# Reshaping a nanobody against an HMA domain-containing protein

The target, an HMA domain-containing protein from Alphaproteobacteria: MTLHEVASLTLPIGIVCVGCLRRVLRTAEQIGAAEGDHRTLEQAGVRCGRCRAQRFDVFCFDTERSVRAFMKSEPS

The starting nanobody (VHH): QVQLVESGGGLVQPGGSLRLSCAASGSISDFNILGWYRQAPGEQRESVASMLRSGGLYYADSVKGRFTISRDNAKNTVALQMNSLKPEDTAVYYCHALEWLSDEFTNYWGQGTQVTVSS

Modelled complex:
């Protein structure tokens, strides 16, 4: 998923750091997404603030319910 | 309910090789992230190698060129081939899967397998 694709979204994206599995929500504005920016988060130099990893999995949501579910505490 | 079971750990001399395997009770093609983490005593758990559903691979800088992650969809397993092992690779290695399904975010962890690299 590129910053160009994120720029068209109205809901925040979910981001999982592959290095430490931290989850965050970011709006297009918060991540600095813009139309015509065809870089991925990795190509844009985004780093995990906790573990410094540069590899992420990105999740898009259709509903506010799904956004809230993404951030719920895992029972394990 | 997904269960992950690791095998293949053990004691090996520096420069040796081991192959870890992880059997999953659910289809491995359905996981968003599938891979291996490790933890040495007094250290934080760190990612070693992962496969993303999107097709990307990740390796920690410390293992690039020495470790290879692969999967066997027919056997429903993921493997970590570890070559040129060093004492710094000594840790408990955990199979890990992450699933986002039906608005539920779930991490699954195996129980871990000990890898010891020592003379």
């Amino acid at each position: 998923m590129t910053l160009h694709e994120v720029a068209s979204l109205t809901l925040p994206i979910g981001i999982v750091c592959v290095g430490c599995l931290r989850r965050v929500l970011r709006t297009a504005e918060q991540i600095g997404a813009a139309e015509g920016d065809h870089r991925t988060l990795e190509q844009a130099g985004v780093r995990c603030g906790r573990c410094r990893a540069q590899r992420f999995d990105v999740f898009c949501f259709d509903t506010e319910r799904s956004v809230r579910a993404f951030m719920k505490s895992e029972p394990s | 309910q997904v269960q992950l079971v690791e095998s293949g750990g053990g004691l090996v001399q520096p420069g040796g090789s081991l192959r870890l395997s992880c059997a999953a009770s659910g289809s491995i093609s359905d996981f968003n992230i599938l891979g291996w983490y490790r933890q040495a005593p007094g250290e934080q758990r760190e990612s070693v190698a992962s496969m993303l559903r999107s097709g990307g691979l990740y390796y920690a800088d410390s293992v690039k060129g020495r470790f290879t992650i692969s999967r066997d969809n027919a056997k429903n397993t993921v493997a970590l081939q570890m070559n040129s092992l060093k004492p710094e690779d000594t840790a408990v290695y955990y199979c890990h899967a992450l699933e986002w399904l039906s608005d539920e975010f779930t991490n699954y962890w195996g129980q871990g397998t000990q890898v010891t690299v020592s003379s």

The site spans target strands (Val16, Leu21, Arg23, Asp57, Phe59), helical residues (Ser66, Ala69, Phe70) and loops (including Val18, Arg55, Phe61 and Ser73 to Ser76). The nanobody meets it with its framework and its three binding loops, CDR1 to CDR3. Numbering runs sequentially along each chain, without an antibody scheme. All structures and outcomes here are computed, and none comes from an assay.

## CDR3 near Phe70 and Ser73

The first variant puts glutamine in place of Asn32, lysine in place of Glu104 and leucine in place of Phe105. Asn32 rests on target Phe59, Glu104 has no lasting contact, and Phe105 lies against target Val16, Arg23 and Phe70. Predicted binding is greatly improved, and this becomes the current lead.

Gln32 stays on Phe59, and Lys104 grazes target Ser73. Leu105 meets Arg23, Phe59 and Phe70 while its backbone hydrogen-bonds to Ser73, and binder Asn107 reaches target Ser76. The smaller leucine may let the loop settle closer, though no single swap can take the credit.

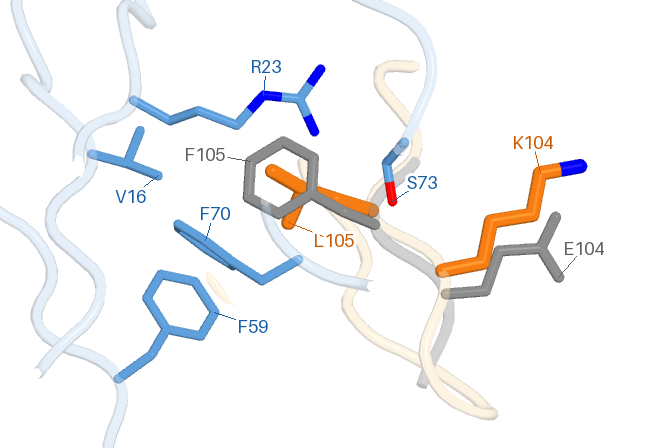
Leucine in place of Phe105 and lysine in place of Glu104, with old side chains gray, new ones orange and target Val16, Arg23, Phe59, Phe70 and Ser73 blue. Only one of the repeated predictions is pictured each time, with dashes for its possible hydrogen bonds; the text follows the consensus of the predictions, so the two can differ.

Next comes phenylalanine in place of Lys104, which only brushes Ser73. The modelled interaction gets weaker. The ring lies against target Ser73 and Glu74, but Asn107 loses Ser76. This polar edge probably offers little reward for a hydrophobic ring.

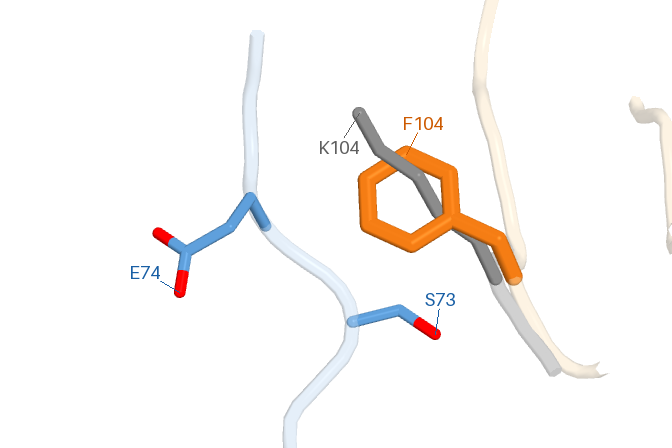
Phenylalanine in place of Lys104, beside target Ser73 and Glu74.

## The surface around Arg55, Asp57 and Phe59

In CDR2, arginine goes in place of Gly56, which just skims target Arg55. The variant ranks far lower and has no reliable docked structure. Bringing a long, positive side chain close to another is a plausible cause.

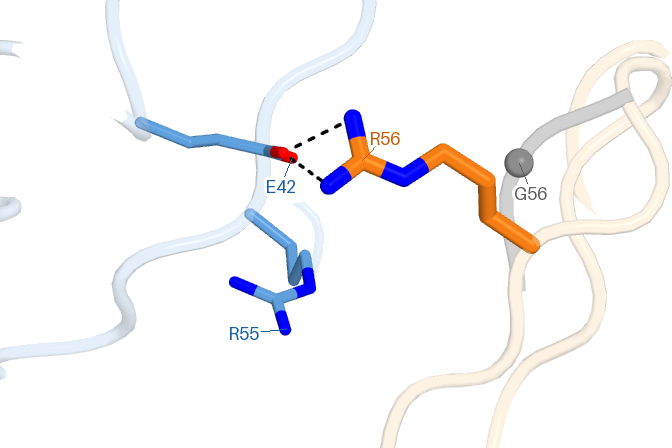
Arginine in place of Gly56, with target Glu42 and Arg55.

Another variant has tyrosine in place of Ile33, the CDR1 residue lying against target Asp57. Predicted affinity decreases sharply, and the binding arrangement becomes uncertain. Tyrosine may be too long for the space.

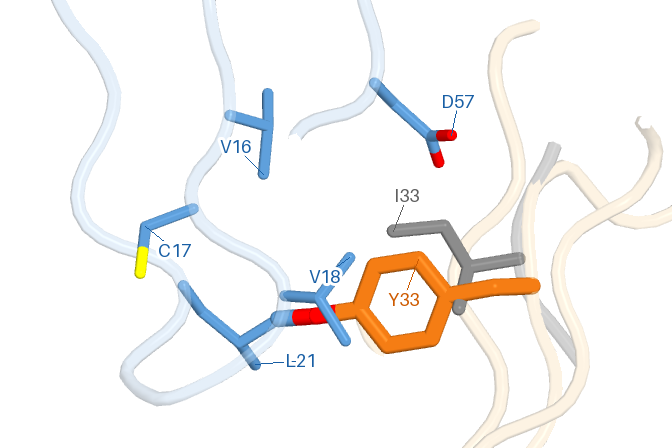
Tyrosine in place of Ile33, with target Val16, Val18, Leu21 and Asp57.

Three swaps then come together: tyrosine in place of Leu52, tryptophan in place of Leu105 and isoleucine in place of Asn107. Leu52 touches target Val18 and Asp57, Leu105 sits among Arg23, Phe59 and Phe70, and Asn107 meets Ser76. This is expected to be a much weaker binder, with no dependable placement. The large rings could crowd the interface, but their effects cannot be separated.

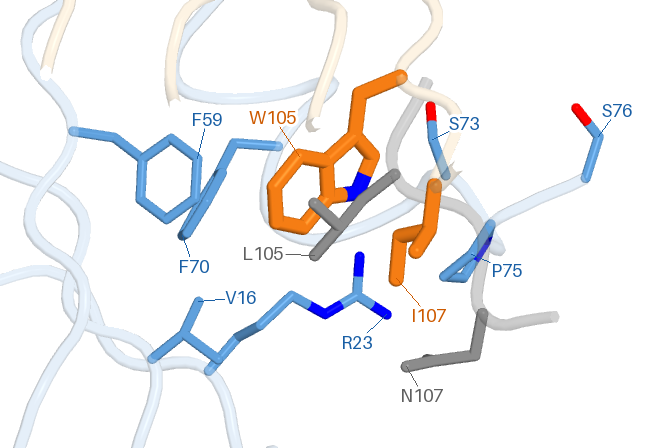
Tryptophan in place of Leu105 and isoleucine in place of Asn107, with target Arg23, Phe59, Phe70 and Ser76.

The next variant has leucine in place of Tyr58, tryptophan in place of Asp103 and phenylalanine in place of Leu105. Tyr58 covers target Val18 and Arg55, Asp103 touches target Ala69 and hydrogen-bonds to Ser66, and Leu105 adjoins Phe70. Predicted binding is greatly reduced, and the complex is poorly defined. Tryptophan cannot accept a hydrogen bond as aspartate does, which is one possible cost among several.

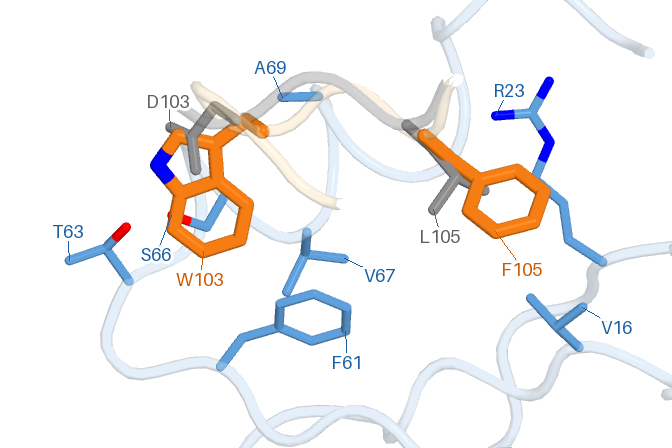
Phenylalanine in place of Leu105 and tryptophan in place of Asp103, overlaid on the earlier design's pose near target Arg23, Phe61, Ser66 and Ala69.

Back at the contact with Asp57, histidine goes in place of Ile33. Predicted affinity increases, making this the current lead. His33 keeps the contact and adds a hydrogen bond to Asp57, while Leu52 withdraws from that residue. Histidine, like tyrosine, can donate a hydrogen bond, but its shorter reach probably fits better.

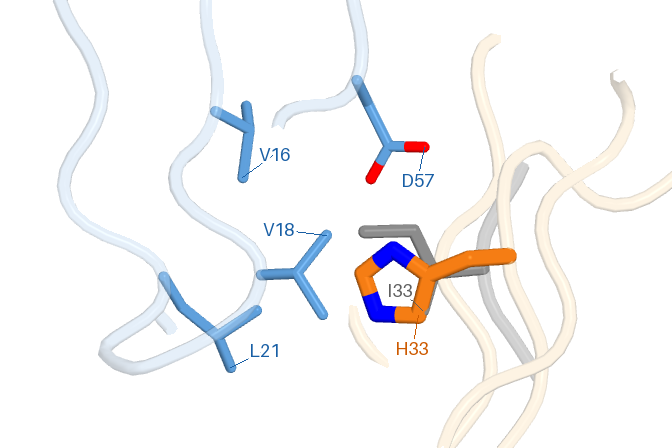
Histidine in place of Ile33, with target Val16, Val18, Leu21 and Asp57.

A further variant combines threonine in place of Leu57, tryptophan in place of Tyr58 and asparagine in place of Leu98. Binder Leu57 grazes Arg55, Tyr58 covers Val18 and Arg55, and Leu98 touches Val16. The modelled interaction gets much weaker.

Trp58 keeps tyrosine's partners, but Thr57 makes no lasting contact and Asn98 only brushes target Asp57. His33 loses its hydrogen bond, Leu105 leaves Phe70, and Leu52 shifts from Val18 to Asp57. Removing hydrophobic cover from Val16 may contribute to this wider disturbance.

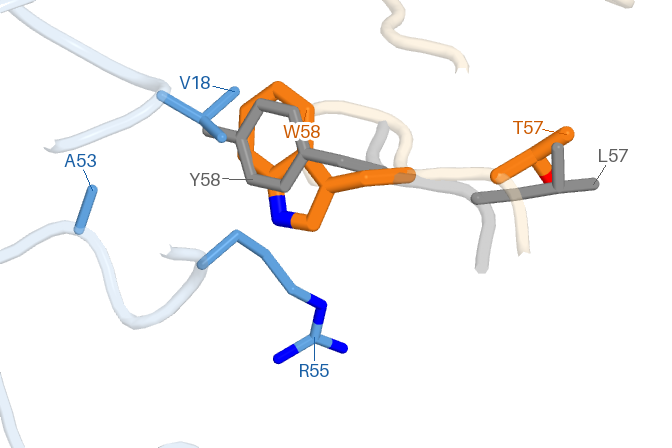
Tryptophan in place of Tyr58 and threonine in place of Leu57, with target Val18, Ala53 and Arg55.

## CDR3 from Leu21 to Ser76

At the base of CDR3, isoleucine goes in place of His96, which rests on target Leu21. The variant ranks lower. Ile96 still touches Leu21, and binder Ser47 gains a hydrogen bond to the Val18 backbone, but framework Trp109 loses Leu21. A branched side chain may suit the neighbouring tryptophan less well than a flat ring does.

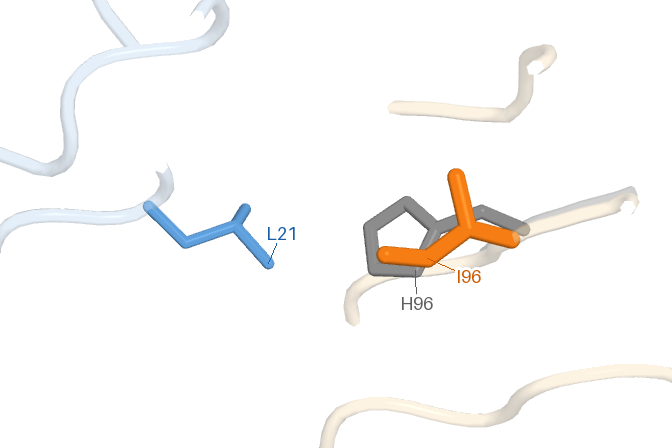
Isoleucine in place of His96, beside target Leu21.

Next are proline in place of Gln32, arginine in place of Lys104 and methionine in place of Leu105. Gln32 touches Phe59, Lys104 skims Ser73, and Leu105 lies against Arg23, Phe59 and Phe70. Predicted affinity decreases steeply, leaving no trustworthy structure. Proline might distort CDR1, or methionine might fit less snugly than leucine.

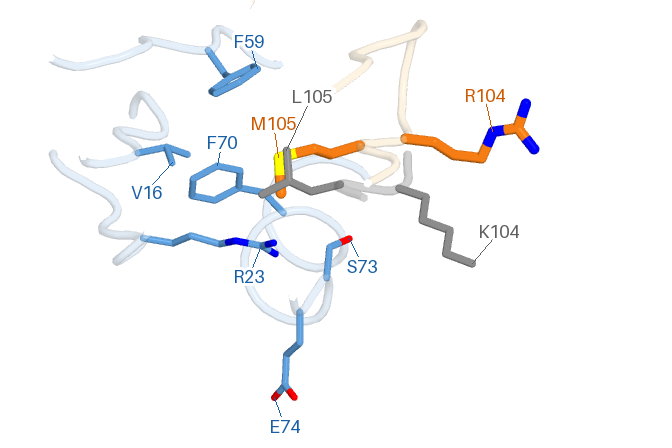
Methionine in place of Leu105 and arginine in place of Lys104, with target Arg23, Phe59, Phe70 and Ser73.

A single swap puts threonine in place of Leu105, at that same cluster of Arg23, Phe59 and Phe70. The result is expected to be a far weaker binder, and its placement is unresolved. Short, polar threonine probably cannot fill the space against the target's aromatic rings.

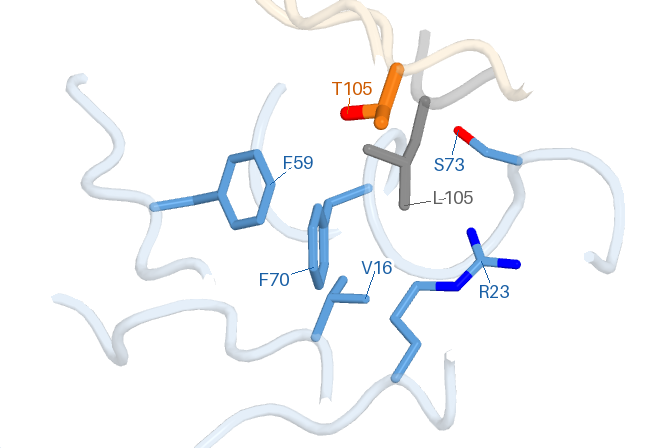
Threonine in place of Leu105, overlaid on the earlier design's pose with target Val16, Arg23, Phe59, Phe70 and Ser73.

Another variant has asparagine in place of Gln32, aspartate in place of Ser54 and arginine in place of Lys104. Gln32 touches Phe59, Ser54 has no regular partner, and Lys104 grazes Ser73. Predicted binding is essentially unchanged, so the current lead stays. Asn32 and Arg104 keep their predecessors' contacts, and Asp54 forms a salt bridge with Arg55. An exposed ion pair may only just repay the cost of shedding water, or the swaps may offset one another.

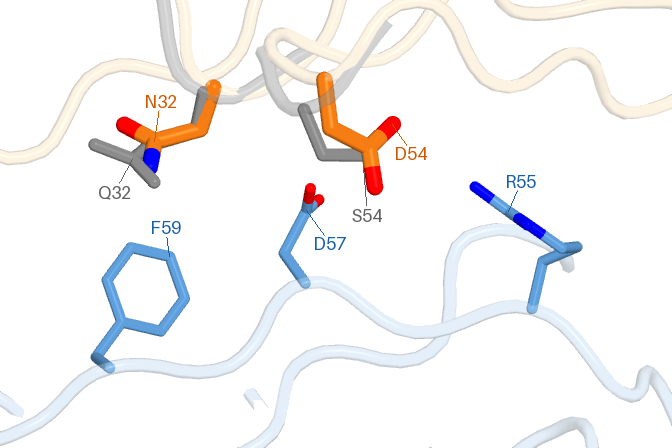
Asparagine in place of Gln32 and aspartate in place of Ser54, with target Arg55, Asp57 and Phe59.

Then histidine goes in place of Asn107, the neighbour of target Ser76. The modelled interaction gets stronger, and this becomes the current lead. His107 keeps Ser76 and also reaches Leu21. Its polar ring seems well suited to lying between a hydroxyl group and a hydrophobic side chain.

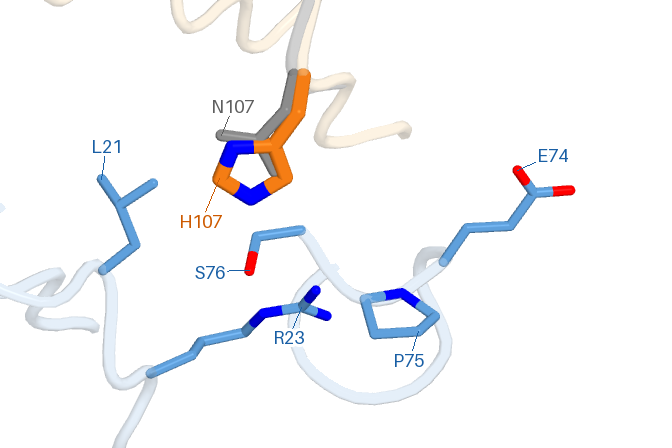
Histidine in place of Asn107, with target Leu21, Arg23 and Ser76.

## CDR2 beside Val18 and Arg55

The next variant carries isoleucine in place of Phe31, isoleucine in place of Ser50 and aspartate in place of Gly56. Phe31 and Gly56 have no persistent target contact in the current lead, and Ser50 just reaches Val18. Predicted binding is improved, and all three swaps are carried forward.

Ile31 stays clear of the target, Ile50 settles on Val18 as Leu52 leaves it, and Asp56 forms a salt bridge with Arg55. Framework Arg45 also gains a hydrogen bond to Ser76. Hydrophobic and charge pairing could both help, and the latter agrees with the poor showing of arginine at position 56, but neither is isolated.

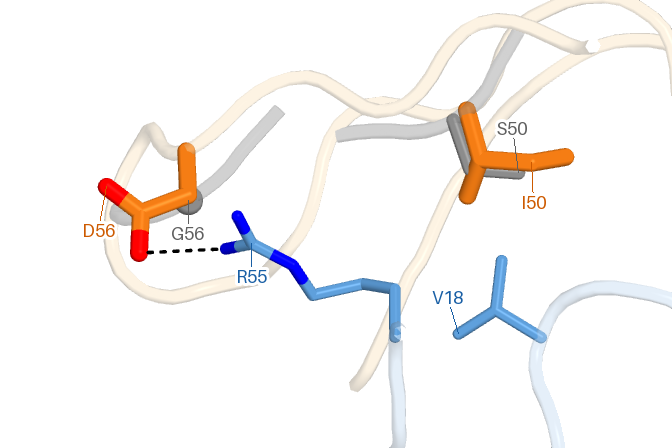
Isoleucine in place of Ser50 and aspartate in place of Gly56, with target Val18 and Arg55.

Glycine in place of Tyr58 is then combined with tyrosine in place of Leu105 and serine in place of His107. The old residues touch Val18 and Arg55, the cluster around Phe70, and Leu21 and Ser76, respectively. The variant ranks much lower and yields no convincing complex. Glycine and serine remove contact surface, while tyrosine may overfill leucine's space.

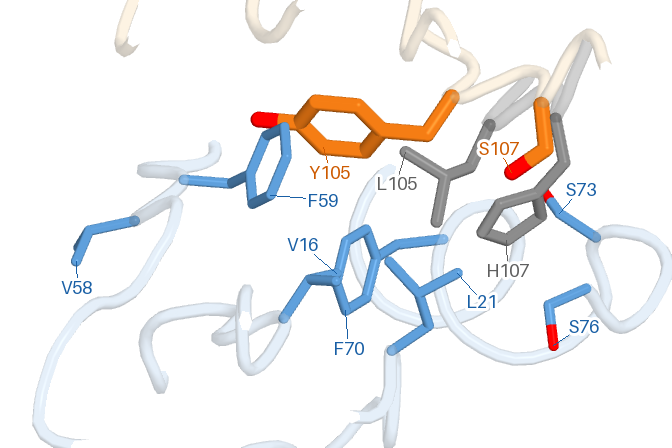
Tyrosine in place of Leu105 and serine in place of His107, overlaid on the earlier design's pose with target Leu21, Phe59, Phe70 and Ser76.

Aspartate goes in place of Leu52, which now leans on Arg55. Predicted affinity stays about level, and Leu52 is kept. Asp52 finds no lasting partner, the backbone of binder Leu57 hydrogen-bonds to Arg55, and Arg45 loses Ser76. These gains and losses may roughly cancel.

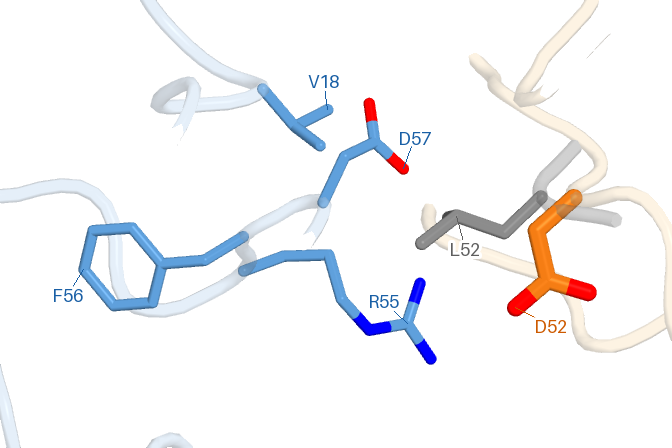
Aspartate in place of Leu52, with target Val18, Arg55, Phe56 and Asp57.

## The whole interface

The best design carries Ile31, Gln32, His33, Ile50, Asp56, Lys104, Leu105 and His107. It is expected to be a much stronger binder than the starting nanobody, and its interface is predicted with confidence.

Its sequence: QVQLVESGGGLVQPGGSLRLSCAASGSISDIQHLGWYRQAPGEQRESVAIMLRSGDLYYADSVKGRFTISRDNAKNTVALQMNSLKPEDTAVYYCHALEWLSDKLTHYWGQGTQVTVSS

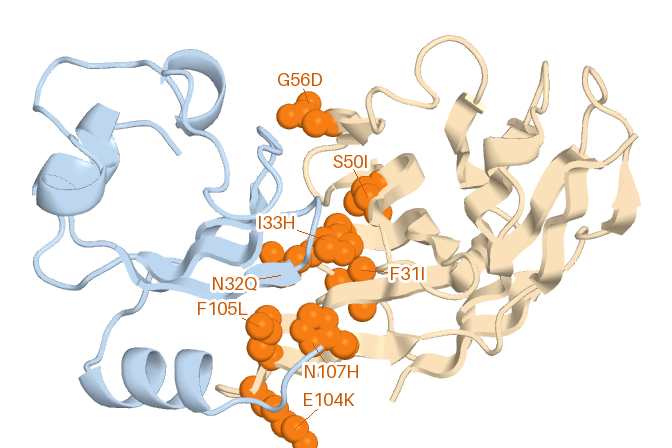
The final complex, with the target pale blue, the binder pale orange and side chains that differ from the start as orange spheres.

The predictions favor a hydrophobic centre, with binder Trp100 on target Phe59, Phe61 and Phe70, Leu98 on Val16, and Leu105 among Arg23, Phe59 and Phe70. Leucine looks best at 105: every replacement ranks far lower, although only threonine is tried alone. Around target Leu21, the preferred design places rings, with histidines at 96 and 107 beside framework Tyr37 and Trp109. Target Val18 takes cover from Ile50 and Tyr58, the latter replaced only alongside other swaps.

At the polar positions, the predictions favor a compact hydrogen-bond donor at 33 for target Asp57, an acid at 56 for Arg55, retention of Asp103 for Ser66, and a long basic side chain at 104. They argue against arginine at 56, tyrosine at 33, isoleucine at 96 and phenylalanine at 104. Further acids near Arg55, at 52 or 54, bring no evident predicted gain.